# Reading a minibinder's interface with a DNA methyltransferase

The target is a site-specific DNA-methyltransferase (adenine-specific).

Target sequence: MGAGSVFLNTDFSRYILADINNDLISLYNIVKLRTEEYVAEARKLFTPENNHPDVYYQFRTEFNQSQDPFRRALLFLYLNRHGYNGLCRYNLRGEFNVPFWSL

Starting minibinder: MSDLEEMIEILKELGFGKSTEELKEIFKKLFKNKRFRKLLKYFKKSRKGDYEKAFKLYEEIKSEFSKKELKPFVVLIIMIDIIFRGSDFFDFFQ

Backbone model:
């Protein structure tokens, strides 16, 4: 992800997508199936007030605990935009663990 | 494989039921749209984002698309934002 050229210049994009992130596949399917609902709910997340470390870590915790694919898809986009260097990284327990990008 | 070809392959694997040529026409329509290019600038320029402006532009753009076109369109925006963030997508249609 951070080195986008790896994904862009390979003959194995389907396998790279599947190998890299089940959360990304789930996000694409949610957006495909519930397009307008996803956009409307995403708009509620991307506010200036939510660009804050306290909110980020609350949302990261919620993401790691939630079993609702739609909510996880919303939070995944948020975490990808506000997480350090745009990283998509998990610990050994499968928990998203990227810190807030304070810049 | 070019970034455009990879994006098209991903969209086809997601099952939108569109041919390569149909997806290329949607992409051409998008990348020629001044508001779409401006929307992408709001995402690419700011890690802190001007998201209100981006969402407003999306609402203005979506009236130009059928519901069938909007689904791959929104997936495309997300692909650009997450995976293809460092690519220069405007070069695809030079």

All structures and binding effects here are computed estimates that experiments would need to confirm.

## The binder's N-terminus and helices 4 and 5

Would you rate M1S, at the binder's N-terminus, as positive, negative or null for affinity?

Result: Strongly negative, by prediction. M1 has no steady contact with the target, yet the serine variant cannot be placed with confidence. The contacts do not explain this, and the starting design is kept.

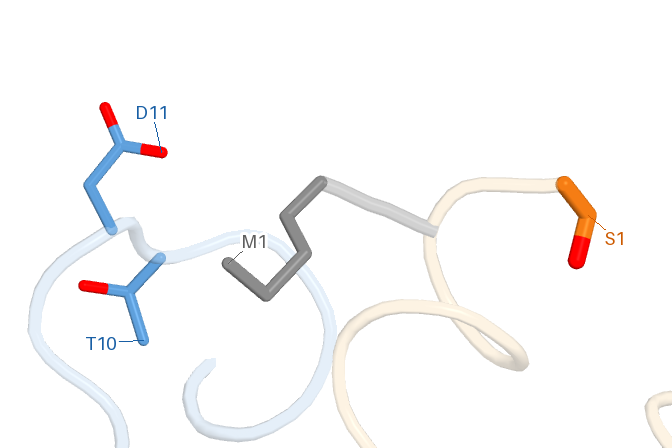
M1S laid onto the earlier pose near target T10 and D11, with the old side chain gray, the new one orange and target residues blue. These views use one predicted model apiece and draw its polar contacts as dashes; some don't hold up in repeat predictions, and the text doesn't count them.

After the E52K mutation in helix 4, does binding to the target go down?

Result: Yes, predicted binding falls sharply. E52 forms a salt bridge with target R43, and the variant has no reliable pose. Lysine probably turns that attraction into repulsion between positive charges.

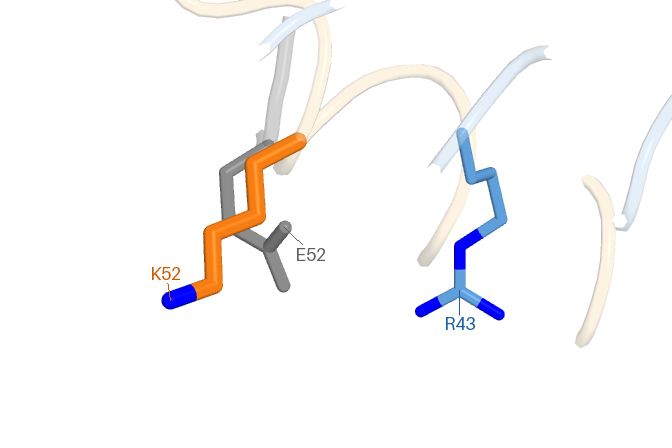
E52K beside target R43.

Does V74N, in helix 5, weaken or strengthen the association with the target?

Result: It is predicted to weaken it greatly. V74 rests against target V31, T35 and V39, whereas no convincing complex emerges with asparagine. Burying an amide on this largely nonpolar patch likely costs hydrogen bonds to water that the target cannot replace.

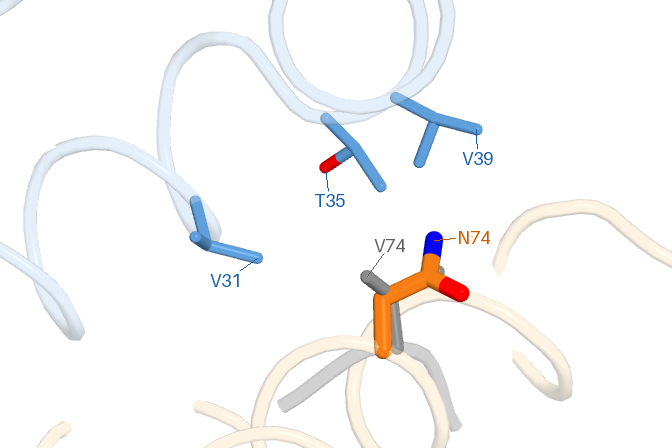
V74N laid onto the earlier pose, with target V31, T35 and V39.

If F55L were made in helix 4, would you expect a stronger or weaker binder?

Result: Much weaker, as modelled. The F55 ring nestles among target V39, A42, R43 and F46, and with leucine the binding mode becomes uncertain. Leucine is also hydrophobic, so this site seems to need the ring's size or flat shape.

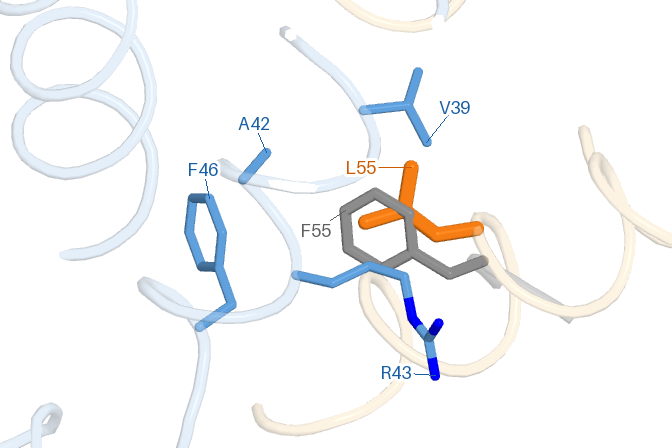
F55L among target V39, A42, R43 and F46.

## The binder's loops and neighboring helices

Is the loop mutation S46I positive, negative or null for affinity?

Result: Negative, by a wide predicted margin. The S46 backbone hydrogen-bonds to target R81, and the variant lacks a trustworthy pose. Isoleucine has the same backbone atoms, so its branched side chain may act indirectly, by changing the loop's shape.

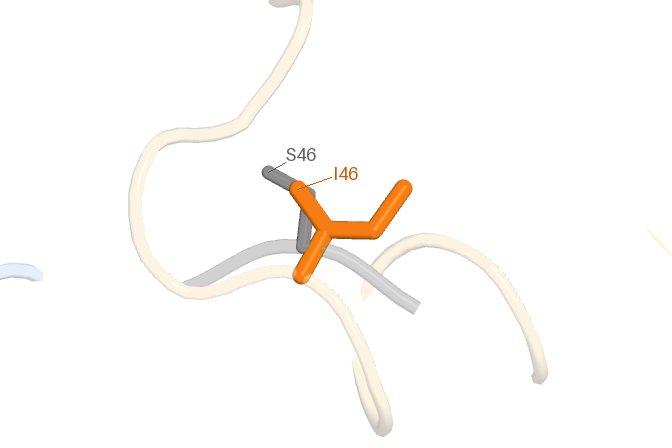
S46I, with no target residue close enough to be drawn.

With K62E in helix 4, V75D in helix 5 and F84M in the following loop, does binding go down?

Result: Yes, steeply in the prediction, with no dependable pose. K62 forms a salt bridge with target E36, V75 lies against target Y28 and V31, and F84 has no regular partner. Repulsion at 62 and a buried charge at 75 are both plausible causes, but this variant cannot separate them.

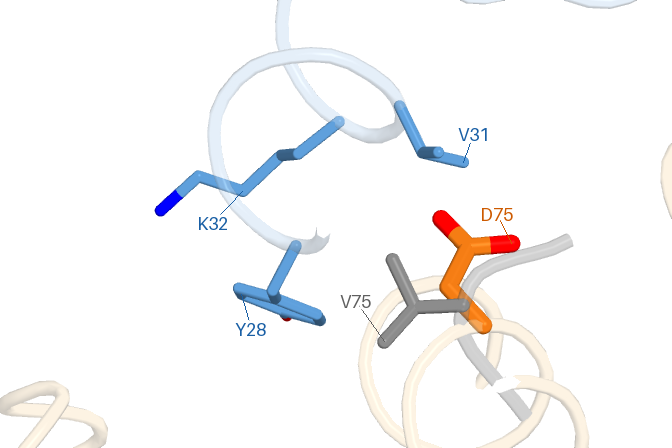
V75D beside target Y28, V31 and K32.

Does F16Y, in the loop after helix 1, weaken or strengthen the association?

Result: It strengthens the predicted association, giving the best design so far. Like F16, Y16 leans on target K32, and its backbone now hydrogen-bonds to target Y28. The pose shifts, bringing binder Y51, E52 and E59 against target L77, P48 and R43, respectively. Backbone hydrogen bonds from binder L14 and G15 to target K32, and from binder F43 to target R81, are lost. The benefit may come from this overall reseating, and Y16 is carried forward.

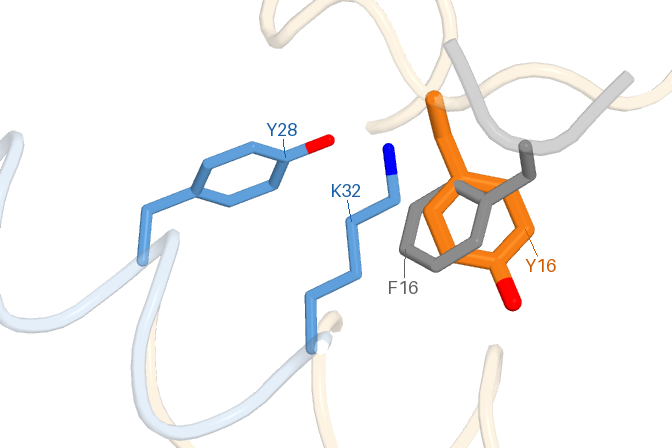
F16Y with target Y28 and K32, the old binder laid onto the new pose.

Would E9M in helix 1, K62L in helix 4 and F92N in helix 6 together make a stronger or weaker binder?

Result: Weaker, by prediction. Leucine gives up the K62 salt bridge to target E36, while positions 9 and 92 have no steady target contact before or after. The binder shifts, regaining the L14 and F43 backbone bonds but losing the one from Y16. The missing salt bridge may matter, although no mutation is isolated here.

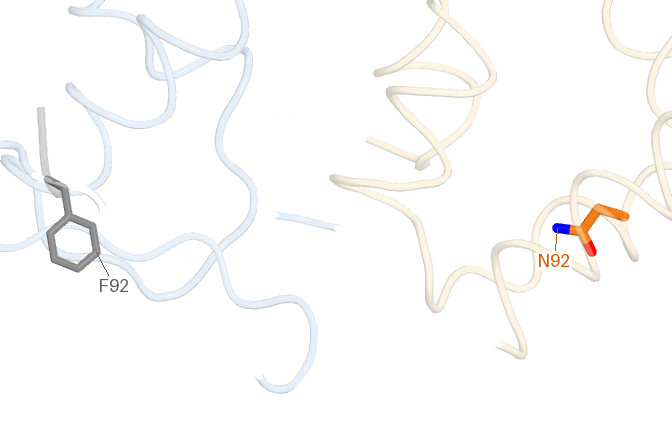
F92N, the old binder laid onto the new pose, with no target residue close enough to be drawn.

## Along the binder's helices 1, 4 and 6

How would you rate Y58R, in helix 4, for affinity: positive, negative or null?

Result: Strongly negative in the model. Y58 hydrogen-bonds to target E36 and covers target V39. Arginine could in principle pair with that glutamate, yet no clear pose is found, suggesting that the ring's packing matters.

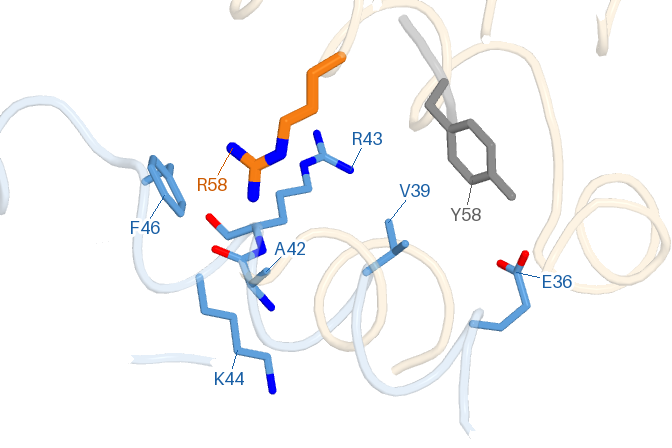
Y58R laid onto the earlier pose, with target residues including E36, V39 and R43.

After E13N in helix 1, does binding go down?

Result: No, predicted binding stays about level. E13 touches target L8 and hydrogen-bonds to target S13 and the backbone of target N9, whereas asparagine only grazes target N9 and R14. The glutamate's contacts apparently contribute little. The best design so far is unchanged.

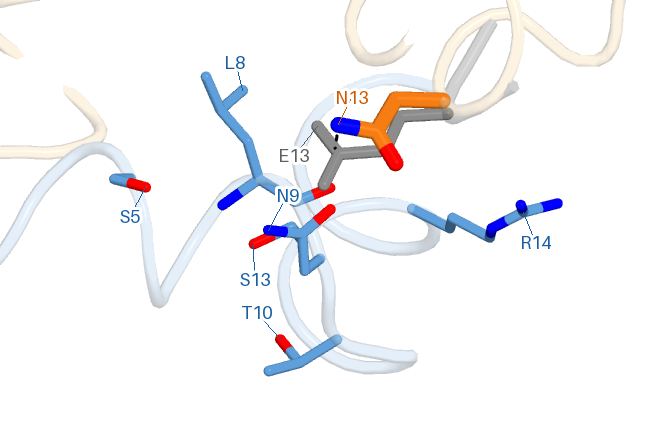
E13N near target L8, N9, S13 and R14.

Does E59Y, in helix 4, weaken or strengthen the association?

Result: Neither, as computed. E59 lies against target R43. Tyrosine keeps that contact, reaches target V39 and hydrogen-bonds to the backbone of target A40, while a shifted pose brings binder K48 onto target N51. Extra contacts need not bring a net gain, and this variant is set aside.

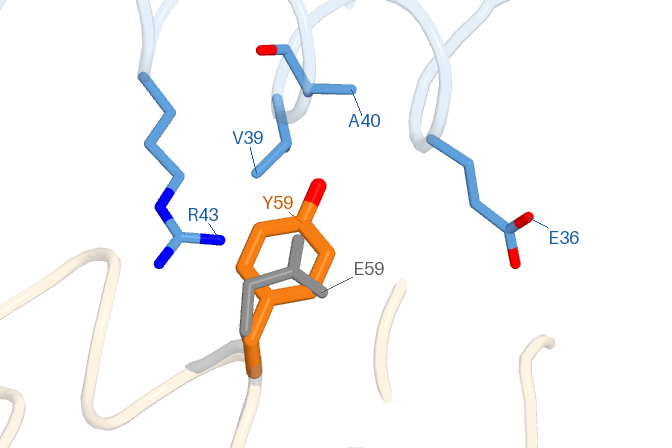
E59Y with target E36, V39, A40 and R43.

If E13N and E59Y were combined with D91K in helix 6, would the binder be stronger or weaker?

Result: Neither; the prediction is comparable to before. N13 lets go of the target, Y59 again meets target V39, A40 and R43, and position 91 has no steady partner with either charge. The best design so far still carries only F16Y.

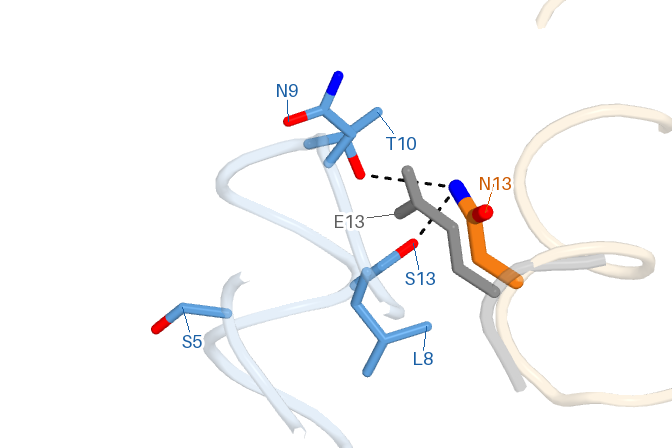
E13N in the combined variant, near target L8, N9 and S13.

Taken together, are L14T in helix 1 and F89T and F90Y in helix 6 positive, negative or null for affinity?

Result: Heavily negative, by prediction. Binder L14, F89 and F90 sit against target Y28, C88 and I20, respectively, and the variant cannot be positioned reliably. Each mutation makes a nonpolar contact more polar, which probably erodes packing, but their separate shares are unknown.

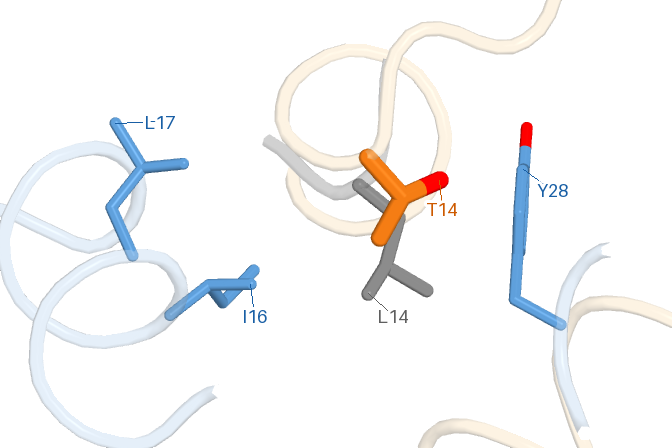
L14T with target I16, L17 and Y28.

## The binder's helix 5 and its surroundings

After V75F in helix 5, does binding go down?

Result: Yes, modelled binding drops a long way. Phenylalanine touches target Y28, V31 and K32 just as valine does, but the pose shifts. Binder L14 loses target Y28, and binder Y16 loses target Y28 and K32. The larger ring seems to wedge these neighbors away.

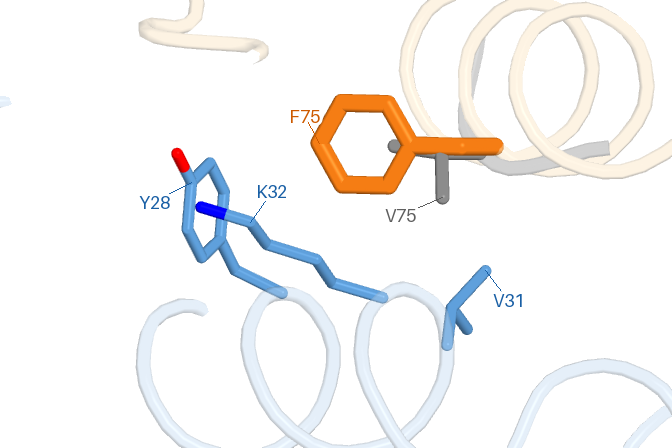
V75F against target Y28, V31 and K32.

Does combining E13N, E59Y and V75A weaken or strengthen the association?

Result: It is predicted to strengthen it, and all three mutations enter the best design so far. N13 has no steady contact, and Y59 rests on target V39 and R43. A75 gives up target V31 and K32 but stays against target Y28, adding a backbone hydrogen bond to it.

As the pose shifts, binder Y16 trades its own backbone bond for packing against target Y28 and a bond to that residue's backbone. Binder L14 regains its bond to target K32, while binder Y51 and E52 leave target L77 and P48. A small residue at 75 may allow closer seating, but V75A is not tested alone, so the credit belongs to the combination.

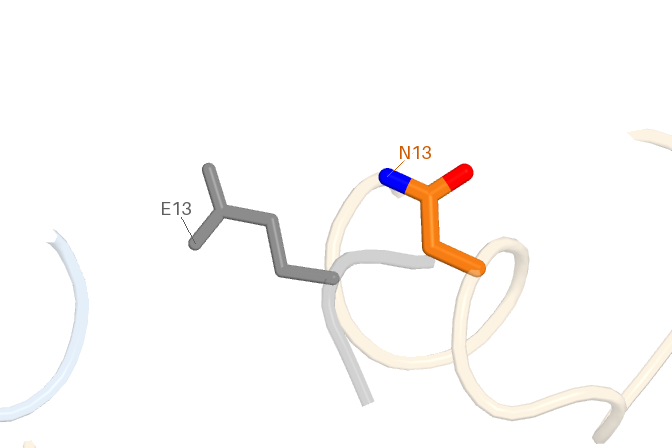
E13N, the old binder laid onto the new pose, with no target residue close enough to be drawn.

Would R47Q, in the loop before helix 4, give a stronger or weaker binder?

Result: Neither; expected binding is much the same. R47 has no steady partner in the best design so far, and glutamine merely brushes target R81 and W101. Binder F43 and I78 lose their packing against target R81 and Y28, respectively, at little apparent cost. R47 stays.

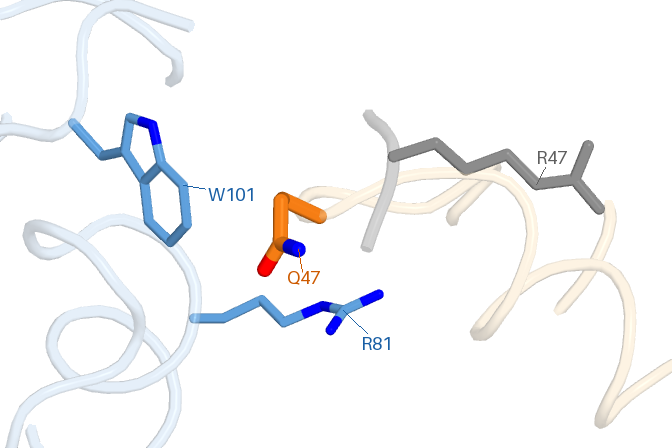
R47Q near target R81 and W101.

Would you rate K71E, in helix 5, as positive, negative or null for affinity?

Result: Null, most likely, going by the prediction. K71 hydrogen-bonds to target T35 and the backbone of target K32, whereas glutamate only skims these residues and target V31. Binder Y58 gains a hydrogen bond to target E36, while binder L70 and I78 lose some packing. The lysine's bonds appear dispensable, though K71 is retained.

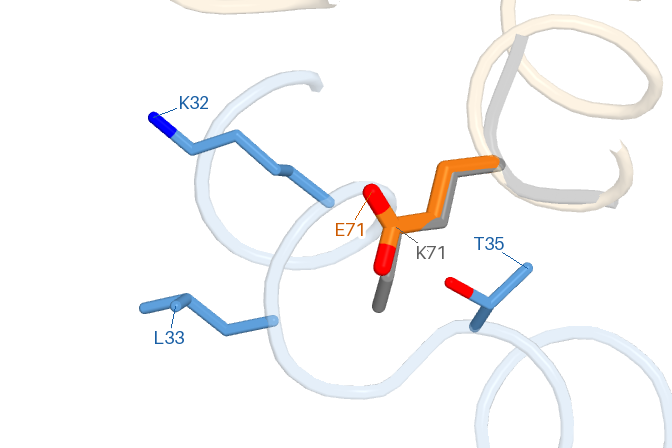
K71E beside target K32, L33 and T35.

After I83Q, at the end of helix 5, does binding go down?

Result: No, predicted binding goes up instead, and the mutation is kept. I83 touches target L24. Glutamine preserves that contact and also lies against target Y28 and hydrogen-bonds to it, although binder L70 and K71 lose target E36 and T35, respectively. Its carbon stem probably maintains the packing while its amide finds a polar partner.

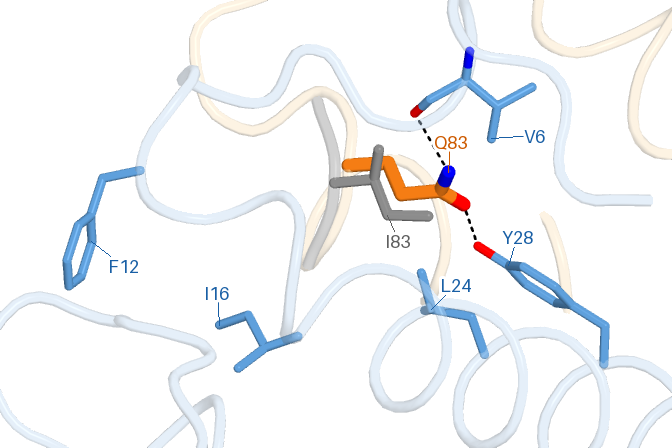
I83Q with target V6, F12, I16, L24 and Y28.

## The whole interface

The best design overall carries E13N, F16Y, E59Y, V75A and I83Q, and is predicted to bind far better than the starting design.

Final sequence: MSDLEEMIEILKNLGYGKSTEELKEIFKKLFKNKRFRKLLKYFKKSRKGDYEKAFKLYYEIKSEFSKKELKPFVALIIMIDIQFRGSDFFDFFQ

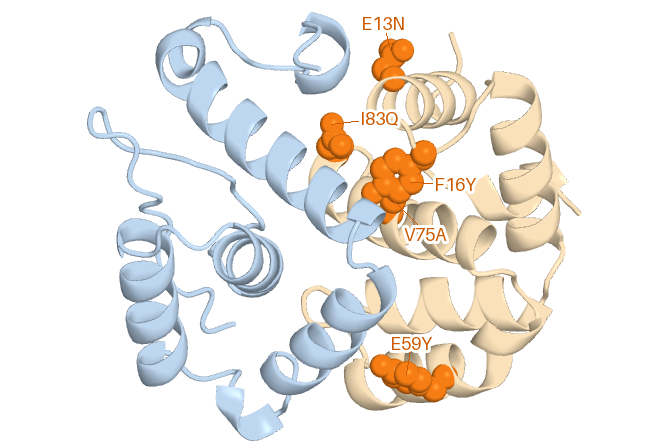
The final complex, with the target pale blue, the binder pale orange and the side chains that differ from the start as orange spheres.

What does this target want from a binder? The predictions favor nonpolar cover for the surface from target V31 to F46, with aromatic rings at binder 55 and 58 and valine at 74. Around target Y28, they favor side chains that both pack and hydrogen-bond: tyrosine at binder 16 and glutamine at 83. Leucine at binder 14 and a small nonpolar residue at 75 also fit there, though that evidence comes partly from combined mutations.

The predictions also favor keeping serine at binder 46, glutamate at 52 and, less certainly, lysine at 62 opposite target E36. Binder positions 13, 47, 59 and 71 tolerate the substitutions tried. The changes they advise against are bulk at binder 75, a polar amide at 74, a positive charge at 52, isoleucine at 46 and removal of the ring at 55 or 58.